# Shaping a Minibinder to the Helical Surface of a Phasin

The surface this binder covers runs along several helices and a short loop of a phasin family protein from Dyella. It is rich in leucine and phenylalanine, with polar and charged side chains scattered among them. The binder is a 90-residue minibinder with two helices.

Target sequence: MTKSQAAAPNGNIQAMSELARQSLTAMSGAYAAWLQDAGKVQAETVRFLNERFEKDMDLLTQFAHCRRPEEIAALQSKAFAALVSDYARESQTLFGLLGSLSTHGIERIQKLAVPPSPR

Starting binder sequence: MSKSEKISLYLINKAFGTDTTLFFEISKASALLSNAEEEEEEEDDEESSEETSELIEEAAEDLVEIAEENREENEEAAEEAAEEALEEED

In silico complex, binder last:
Amino acid sequence: MTKSQAAAPNGNIQAMSELARQSLTAMSGAYAAWLQDAGKVQAETVRFLNERFEKDMDLLTQFAHCRRPEEIAALQSKAFAALVSDYARESQTLFGLLGSLSTHGIERIQKLAVPPSPR
Amino acid sequence: MSKSEKISLYLINKAFGTDTTLFFEISKASALLSNAEEEEEEEDDEESSEETSELIEEAAEDLVEIAEENREENEEAAEEAAEEALEEED
Repeated sequence: MTKSQAAAPNGNIQAMSELARQSLTAMSGAYAAWLQDAGKVQAETVRFLNERFEKDMDLLTQFAHCRRPEEIAALQSKAFAALVSDYARESQTLFGLLGSLSTHGIERIQKLAVPPSPR
Repeated sequence: MSKSEKISLYLINKAFGTDTTLFFEISKASALLSNAEEEEEEEDDEESSEETSELIEEAAEDLVEIAEENREENEEAAEEAAEEALEEED
């Protein structure tokens, strides 16, 4: 019934207890980082919607100055290329933001979930 | 996916629909102008240009109204999304 073997485990228990607190803190920090990244998705979405609205107004202003069908065709070709490019870029931007959300959560958990060395 | 992410995708899809609607309507106006020019090639170019200007300006005004209605709807949806995000933080 001696606690002498527990003396070294008592020091290890304090280290394990601090690792547990660090894990909980990191999990709480990962959640907070996730919320900030989710806010980035909303902010980027609003930014993109405003960009598209401004470009739509530019398109319509230019359209109002066209007088020949060939002028309209040239305008649409240019505007369509920009539209495709904008949506492709926005898709890549959003995938990057969503990927960051997943990576941040995984990295913080993996960083704290260092397995005990069996050696 | 979270509600916020679903609302963001919805807003982007809606913006895409508005963009394609604008392109379709402009293409329709272009086709109408091409047909009118073929049928009235004997007319004075100045008179045809005035009719073309009036048609285009009227179409542009209609399309501006559509884009503005979409912007207003997007602002309302973005405000709703912001309110839901705040509720989730509680």

All structures and binding effects described here are computed predictions, and none is measured. Each variant is made from the best design so far and compared with it. Residues belong to the binder unless identified as the target's.

## 1. Leu63→Trp

Q: What does Leu63→Trp do in helix 2?

A: It is predicted to weaken binding. Leucine rests against target Leu60 and Phe63, whereas tryptophan trades the phenylalanine for target Asp56. Ala60 also loses target Phe63, and Val64 loses target Leu60, suggesting that the bulky ring disturbs its neighbours' hydrophobic fit.

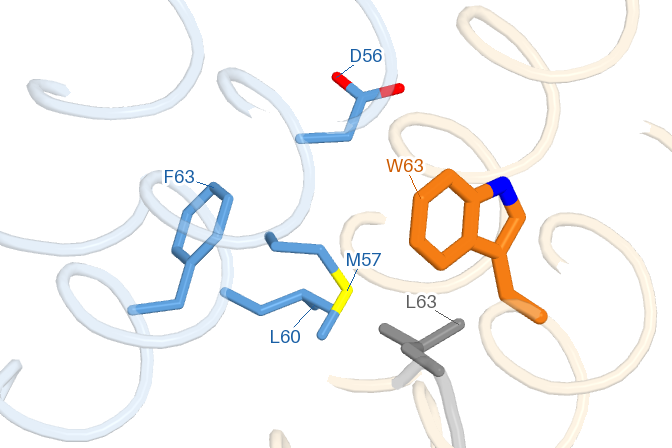
Leu63→Trp near target Asp56, Met57, Leu60 and Phe63, with the old side chain gray, the new one orange and target residues blue. In every panel, a dashed line is a polar contact in that particular model; a bond that most other predictions lack is treated as absent in the text.

## 2. Leu22→Arg and Ser34→Met

Q: How do Leu22→Arg and Ser34→Met, both in helix 1, fare?

A: The variant ranks far lower. Leu22 lies against target Asp56 and Ser34 against target Pro69, but after the substitutions the binder cannot be placed reliably. Arginine could in principle pair with the aspartate, yet its charge may suit the surrounding leucines poorly. Either substitution could be responsible.

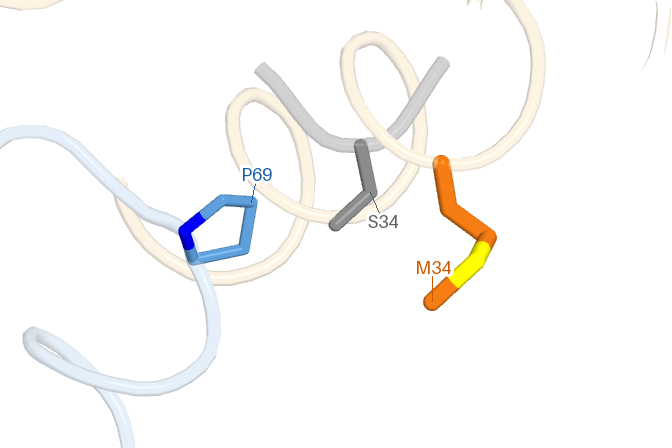
Ser34→Met beside target Pro69, with the variant overlaid on the earlier pose.

## 3. Glu37→Ala and Asn74→Phe

Q: What follows from Glu37→Ala in helix 1 with Asn74→Phe in helix 2?

A: Predicted binding weakens. Alanine gives up the salt bridge to target Arg68 and the contact with target Pro69. Phe74 reaches target Leu49, where asparagine has no lasting partner, while Leu22 gains target Leu60 and Ile12 loses target Tyr87. The added hydrophobic contacts may not repay the lost charge pair.

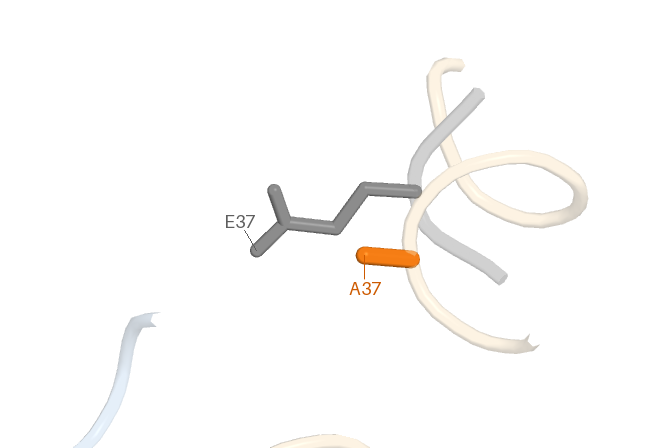
Glu37→Ala, with the old binder overlaid on the new pose and no target residue close enough to draw.

## 4. Ser4→Glu

Q: How does Ser4→Glu, early in helix 1, compare?

A: It ranks lower. Serine hydrogen-bonds to target Gln42, while the longer glutamate only grazes target Ala38 and Gln42. Elsewhere, Ala29 gains target Phe63 and Leu33 gains target Pro69, but Ile56 loses target Arg67 and Glu37 approaches the like charge of target Glu70. The missing hydrogen bond is a plausible cause.

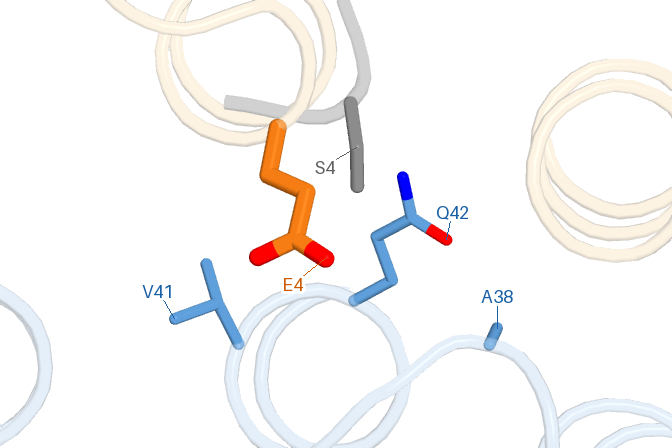
Ser4→Glu near target Ala38, Val41 and Gln42, with the old binder overlaid on the new pose.

## 5. Leu11→Asn and Ile56→Pro

Q: What happens with Leu11→Asn in helix 1 and Ile56→Pro in helix 2?

A: Binding is predicted to weaken greatly. Leu11 meets target Thr45, and Ile56 meets target Ala64 and Arg67, but the variant has no dependable bound arrangement. Asparagine removes hydrophobic surface and proline tends to break helices, so both may contribute.

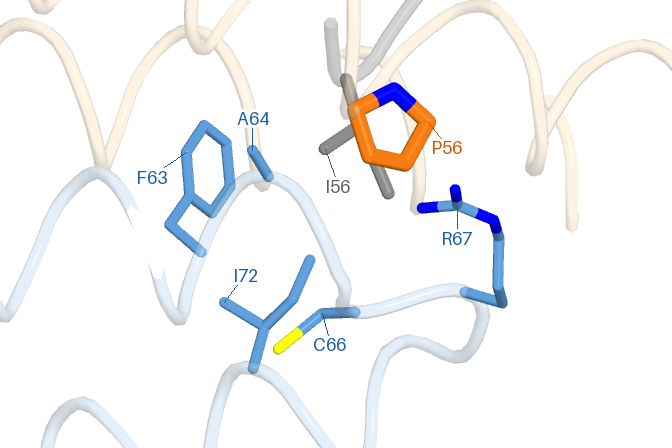
Ile56→Pro overlaid on the earlier pose, near target Phe63, Ala64, Cys66, Arg67 and Ile72.

## 6. Phe23→Glu and Ala82→Ser

Q: Where does Phe23→Glu in helix 1, with Ala82→Ser in helix 2, rank?

A: It ranks far lower, and its placement is uncertain. Phe23 nestles among target Leu59, Gln76, Ala79, Phe80 and Leu83, with a backbone hydrogen bond to that glutamine. Ala82 has no consistent contact, so putting a charge into this largely nonpolar patch is the likelier cause.

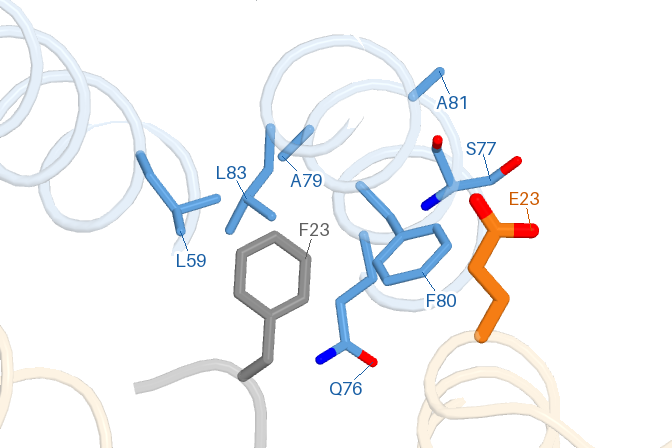
Phe23→Glu overlaid on the earlier pose, with target residues including Leu59, Gln76, Phe80 and Leu83.

## 7. Ile12→Asn and Glu57→Tyr

Q: What do Ile12→Asn in helix 1 and Glu57→Tyr in helix 2 do?

A: Predicted binding stays about the same, and neither is kept. Ile12 contacts target Thr45, Tyr87 and Leu94, whereas asparagine retains the leucine and hydrogen-bonds to target Ser91. The binder shifts, losing hydrogen bonds from Ser8 to target Thr45 and from the Phe16 backbone to target Tyr87. The new bond may offset some of this. Position 57 has no stable partner in either form.

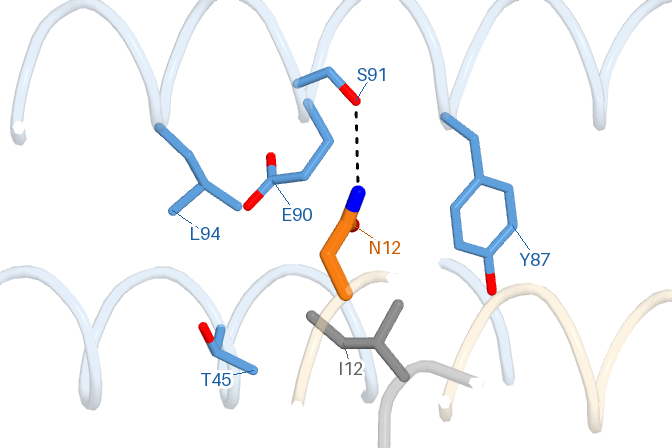
Ile12→Asn among target Thr45, Tyr87, Glu90, Ser91 and Leu94.

## 8. Ser30→Glu and Leu33→Asn

Q: How does the design respond to Ser30→Glu and Leu33→Asn in helix 1?

A: Its rank falls sharply. Ser30 sits against target Ile72, which Leu33 also brushes, while the variant yields no trustworthy model of the complex. A larger, charged residue and a polar amide may both be poor neighbours for that isoleucine.

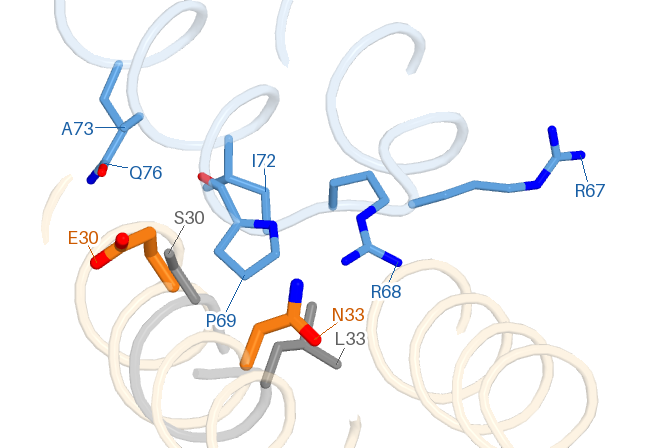
Ser30→Glu and Leu33→Asn near target Arg67, Arg68, Pro69, Ile72, Ala73 and Gln76.

## 9. Ser8→Arg and Ser27→Ala

Q: What is the effect of Ser8→Arg and Ser27→Ala in helix 1?

A: Much weaker binding is predicted, with no reliable docking. Ser8 hydrogen-bonds to target Thr45, and Ser27 to target Gln76. Both hydroxyls disappear and arginine needs far more room, but these possible costs cannot be separated.

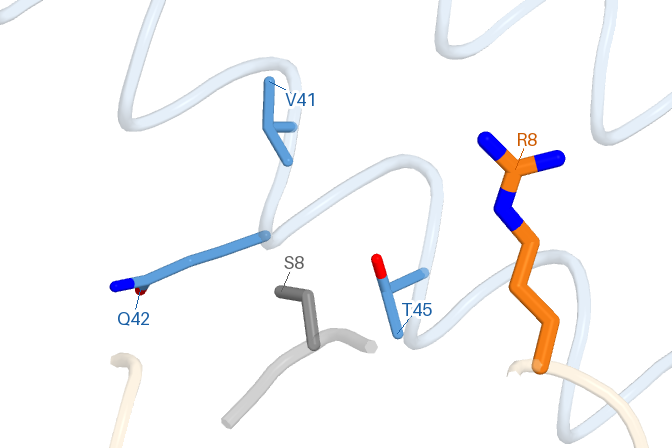
Ser8→Arg overlaid on the earlier pose, beside target Val41, Gln42 and Thr45.

## 10. Phe23→Ala and Ala67→Val

Q: How do Phe23→Ala in helix 1 and Ala67→Val in helix 2 fare?

A: The pair ranks far lower and leaves the binder's position unresolved. Alanine removes the ring from the patch around target Phe80, and valine adds bulk where Ala67 skims target Phe53 and Met57. Together with variant 6, this suggests that losing the ring matters even without adding charge, although neither variant changes Phe23 alone.

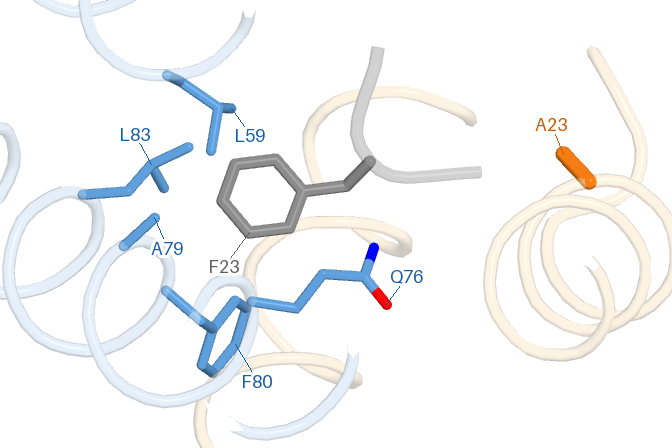
Phe23→Ala overlaid on the earlier pose, among target Leu59, Gln76, Ala79, Phe80 and Leu83.

## 11. Ser53→Tyr

Q: What does Ser53→Tyr do in helix 2?

A: It is predicted to weaken binding. Serine hydrogen-bonds to target Arg67, while tyrosine simply leans on it. Ile56 loses that arginine and Phe23 loses target Leu59, although Leu22, Ala29 and Leu33 gain target Leu60, Phe63 and Pro69, respectively. A small hydrogen-bonding residue seems better suited to the target's loop.

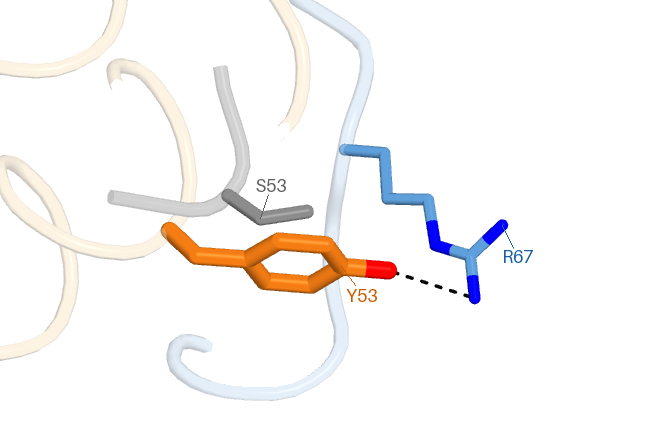
Ser53→Tyr beside target Arg67.

## 12. Ile26→Met

Q: How does Ile26→Met in helix 1 compare?

A: It is predicted to strengthen binding and is carried forward. Both side chains contact target Leu59, Phe63 and Gln76, but methionine exchanges target Leu60 for target Ile72 and Leu75. Its longer, flexible chain probably reaches further into this hydrophobic patch. Ala29 also gains target Phe63 and Leu33 gains target Arg68 and Pro69, while Phe23 loses target Leu59 and Ile56 loses target Arg67.

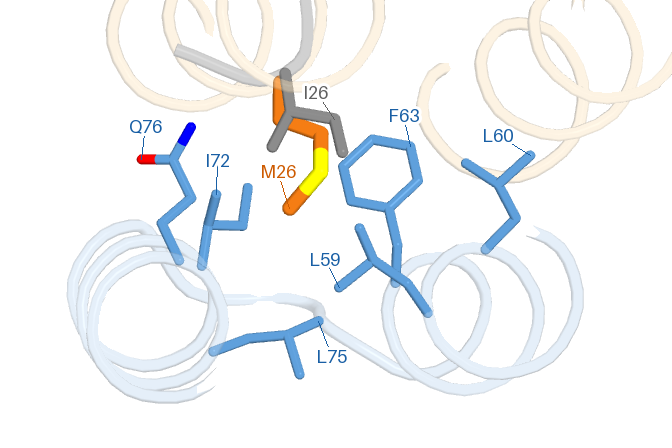
Ile26→Met among target Leu59, Leu60, Phe63, Ile72, Leu75 and Gln76.

## 13. Met1→Ser

Q: What happens when Met1→Ser is added to the Met26 design?

A: The rank is essentially unchanged, and Met1 stays. Neither residue at this loop position holds a contact with the target, which fits the neutral result.

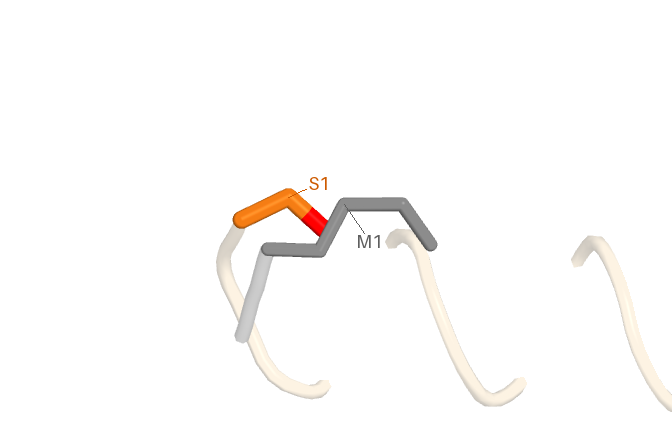
Met1→Ser, with no target residue close enough to draw.

## 14. Ser8→Asp and Ala81→Leu

Q: What follows from Ser8→Asp in helix 1 with Ala81→Leu in helix 2?

A: The variant ranks lower. Aspartate still touches target Thr45 but lacks serine's hydrogen bond to it. Leucine makes fuller contact with target Gln42 than alanine does. As in variant 9, losing the Ser8 hydroxyl may matter, though a second substitution again clouds the cause.

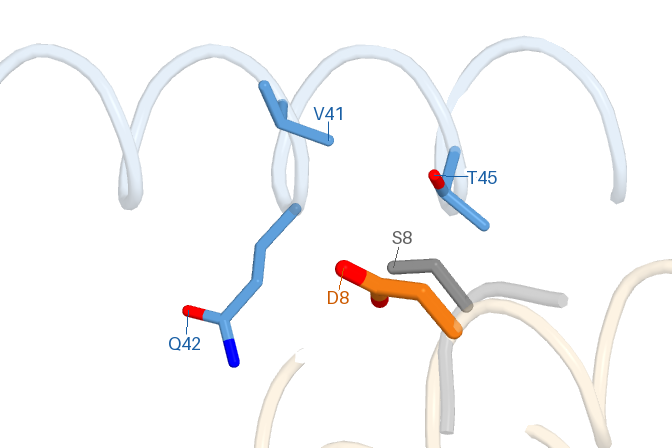
Ser8→Asp beside target Val41, Gln42 and Thr45.

## 15. Glu68→Phe

Q: What is the effect of Glu68→Phe in helix 2?

A: Predicted binding is about level, so Glu68 remains. Both side chains lie against target Phe53, and pairing aromatic rings here brings no evident advantage.

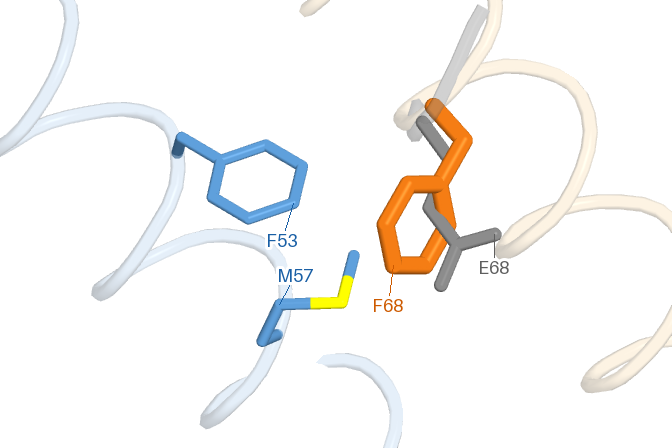
Glu68→Phe near target Phe53 and Met57.

## 16. Phe16→Pro and Asp19→Phe

Q: Where do Phe16→Pro and Asp19→Phe, both in helix 1, leave the design?

A: It ranks far lower. Proline loses the backbone hydrogen bond and most of the contact with target Tyr87. Phe19 touches target Asp56, Leu59, Ala79, Phe80 and Leu83, ending the repulsion from that aspartate but forfeiting Asp19's salt bridge to target Arg52 and hydrogen bond to target Tyr87.

Phe23 loses target Ala79 and Phe80, as though displaced by the new ring. Thr18 takes over target Asp56 from Leu22, which gains target Leu59. Lost polar bonds and helix strain from proline could both contribute.

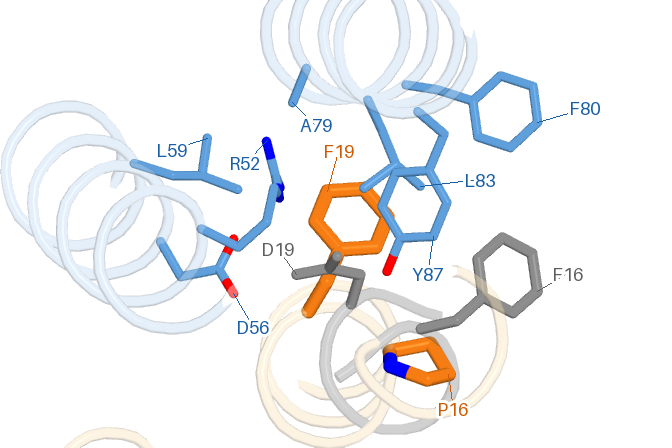
Phe16→Pro and Asp19→Phe among target Arg52, Asp56, Leu59, Ala79, Phe80, Leu83 and Tyr87.

## 17. Ala67→Ser

Q: How does Ala67→Ser in helix 2 fare?

A: Weaker binding is predicted. Alanine only brushes target Phe53 and Met57, while serine sits more firmly against the phenylalanine, so the contacts do not explain the drop. Serine's polarity or lower helix preference might.

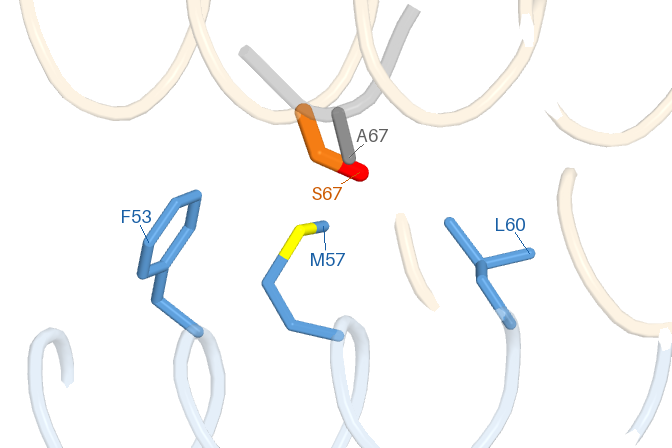
Ala67→Ser near target Phe53, Met57 and Leu60.

## 18. Ala15→Thr and Leu22→Ile

Q: What do Ala15→Thr and Leu22→Ile do in helix 1?

A: They are predicted to strengthen binding greatly, and both are kept. Alanine makes only glancing contact with target Leu49 and Tyr87, whereas threonine settles against target Leu49 and Arg52. Isoleucine keeps leucine's partners, target Asp56 and Leu60. Threonine may fill a gap and isoleucine may refine the fit, but the gain can be credited only to the pair.

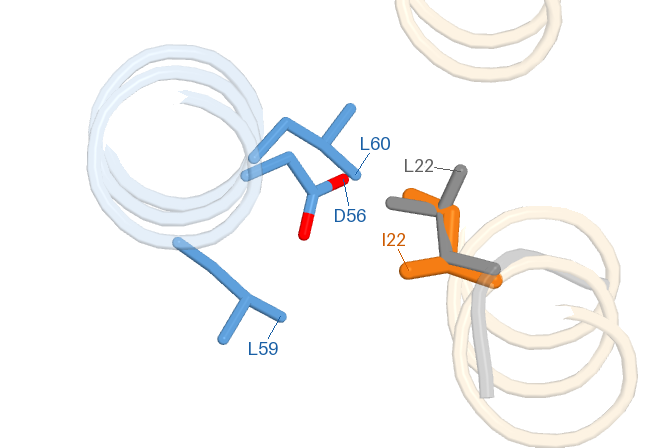
Leu22→Ile beside target Asp56, Leu59 and Leu60.

## The resulting design

The best design overall carries Ala15→Thr, Leu22→Ile and Ile26→Met. It ranks far higher than the start, and its interface is predicted with confidence.

Final binder sequence: MSKSEKISLYLINKTFGTDTTIFFEMSKASALLSNAEEEEEEEDDEESSEETSELIEEAAEDLVEIAEENREENEEAAEEAAEEALEEED

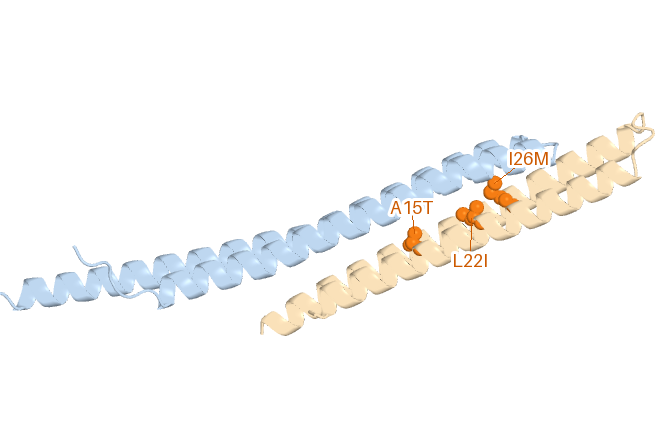
The whole final complex, with the target pale blue, the binder pale orange and side chains that differ from the start as orange spheres.

## What this target wants from a binder

The predictions favor a hydrophobic core on helix 1: an aromatic Phe23 against target Ala79 and Phe80, and a long, flexible Met26 reaching target Ile72 and Leu75. They also favor the combination of β-branched Thr15 and Ile22, facing target Leu49 and Leu60, respectively. Only Met26 shows its benefit in isolation.

Around that core, they favor keeping polar partners matched: Ser8 with target Thr45, Ser27 with target Gln76, Ser53 with target Arg67, Asp19 with target Arg52 and Tyr87, and Glu37 with target Arg68. Most of this evidence comes from paired substitutions and is tentative. On helix 2, they prefer leucine to tryptophan at position 63, beside target Leu60, and alanine to serine at position 67, beside target Phe53.

The lower-ranked variants suggest avoiding proline within the helices, charges at positions 22, 23 and 30, and larger residues in place of hydrogen-bonding serines. Extra hydrophobic bulk is not enough in itself, and the predictions favor it where it fits the target's surface while leaving the polar bonds intact.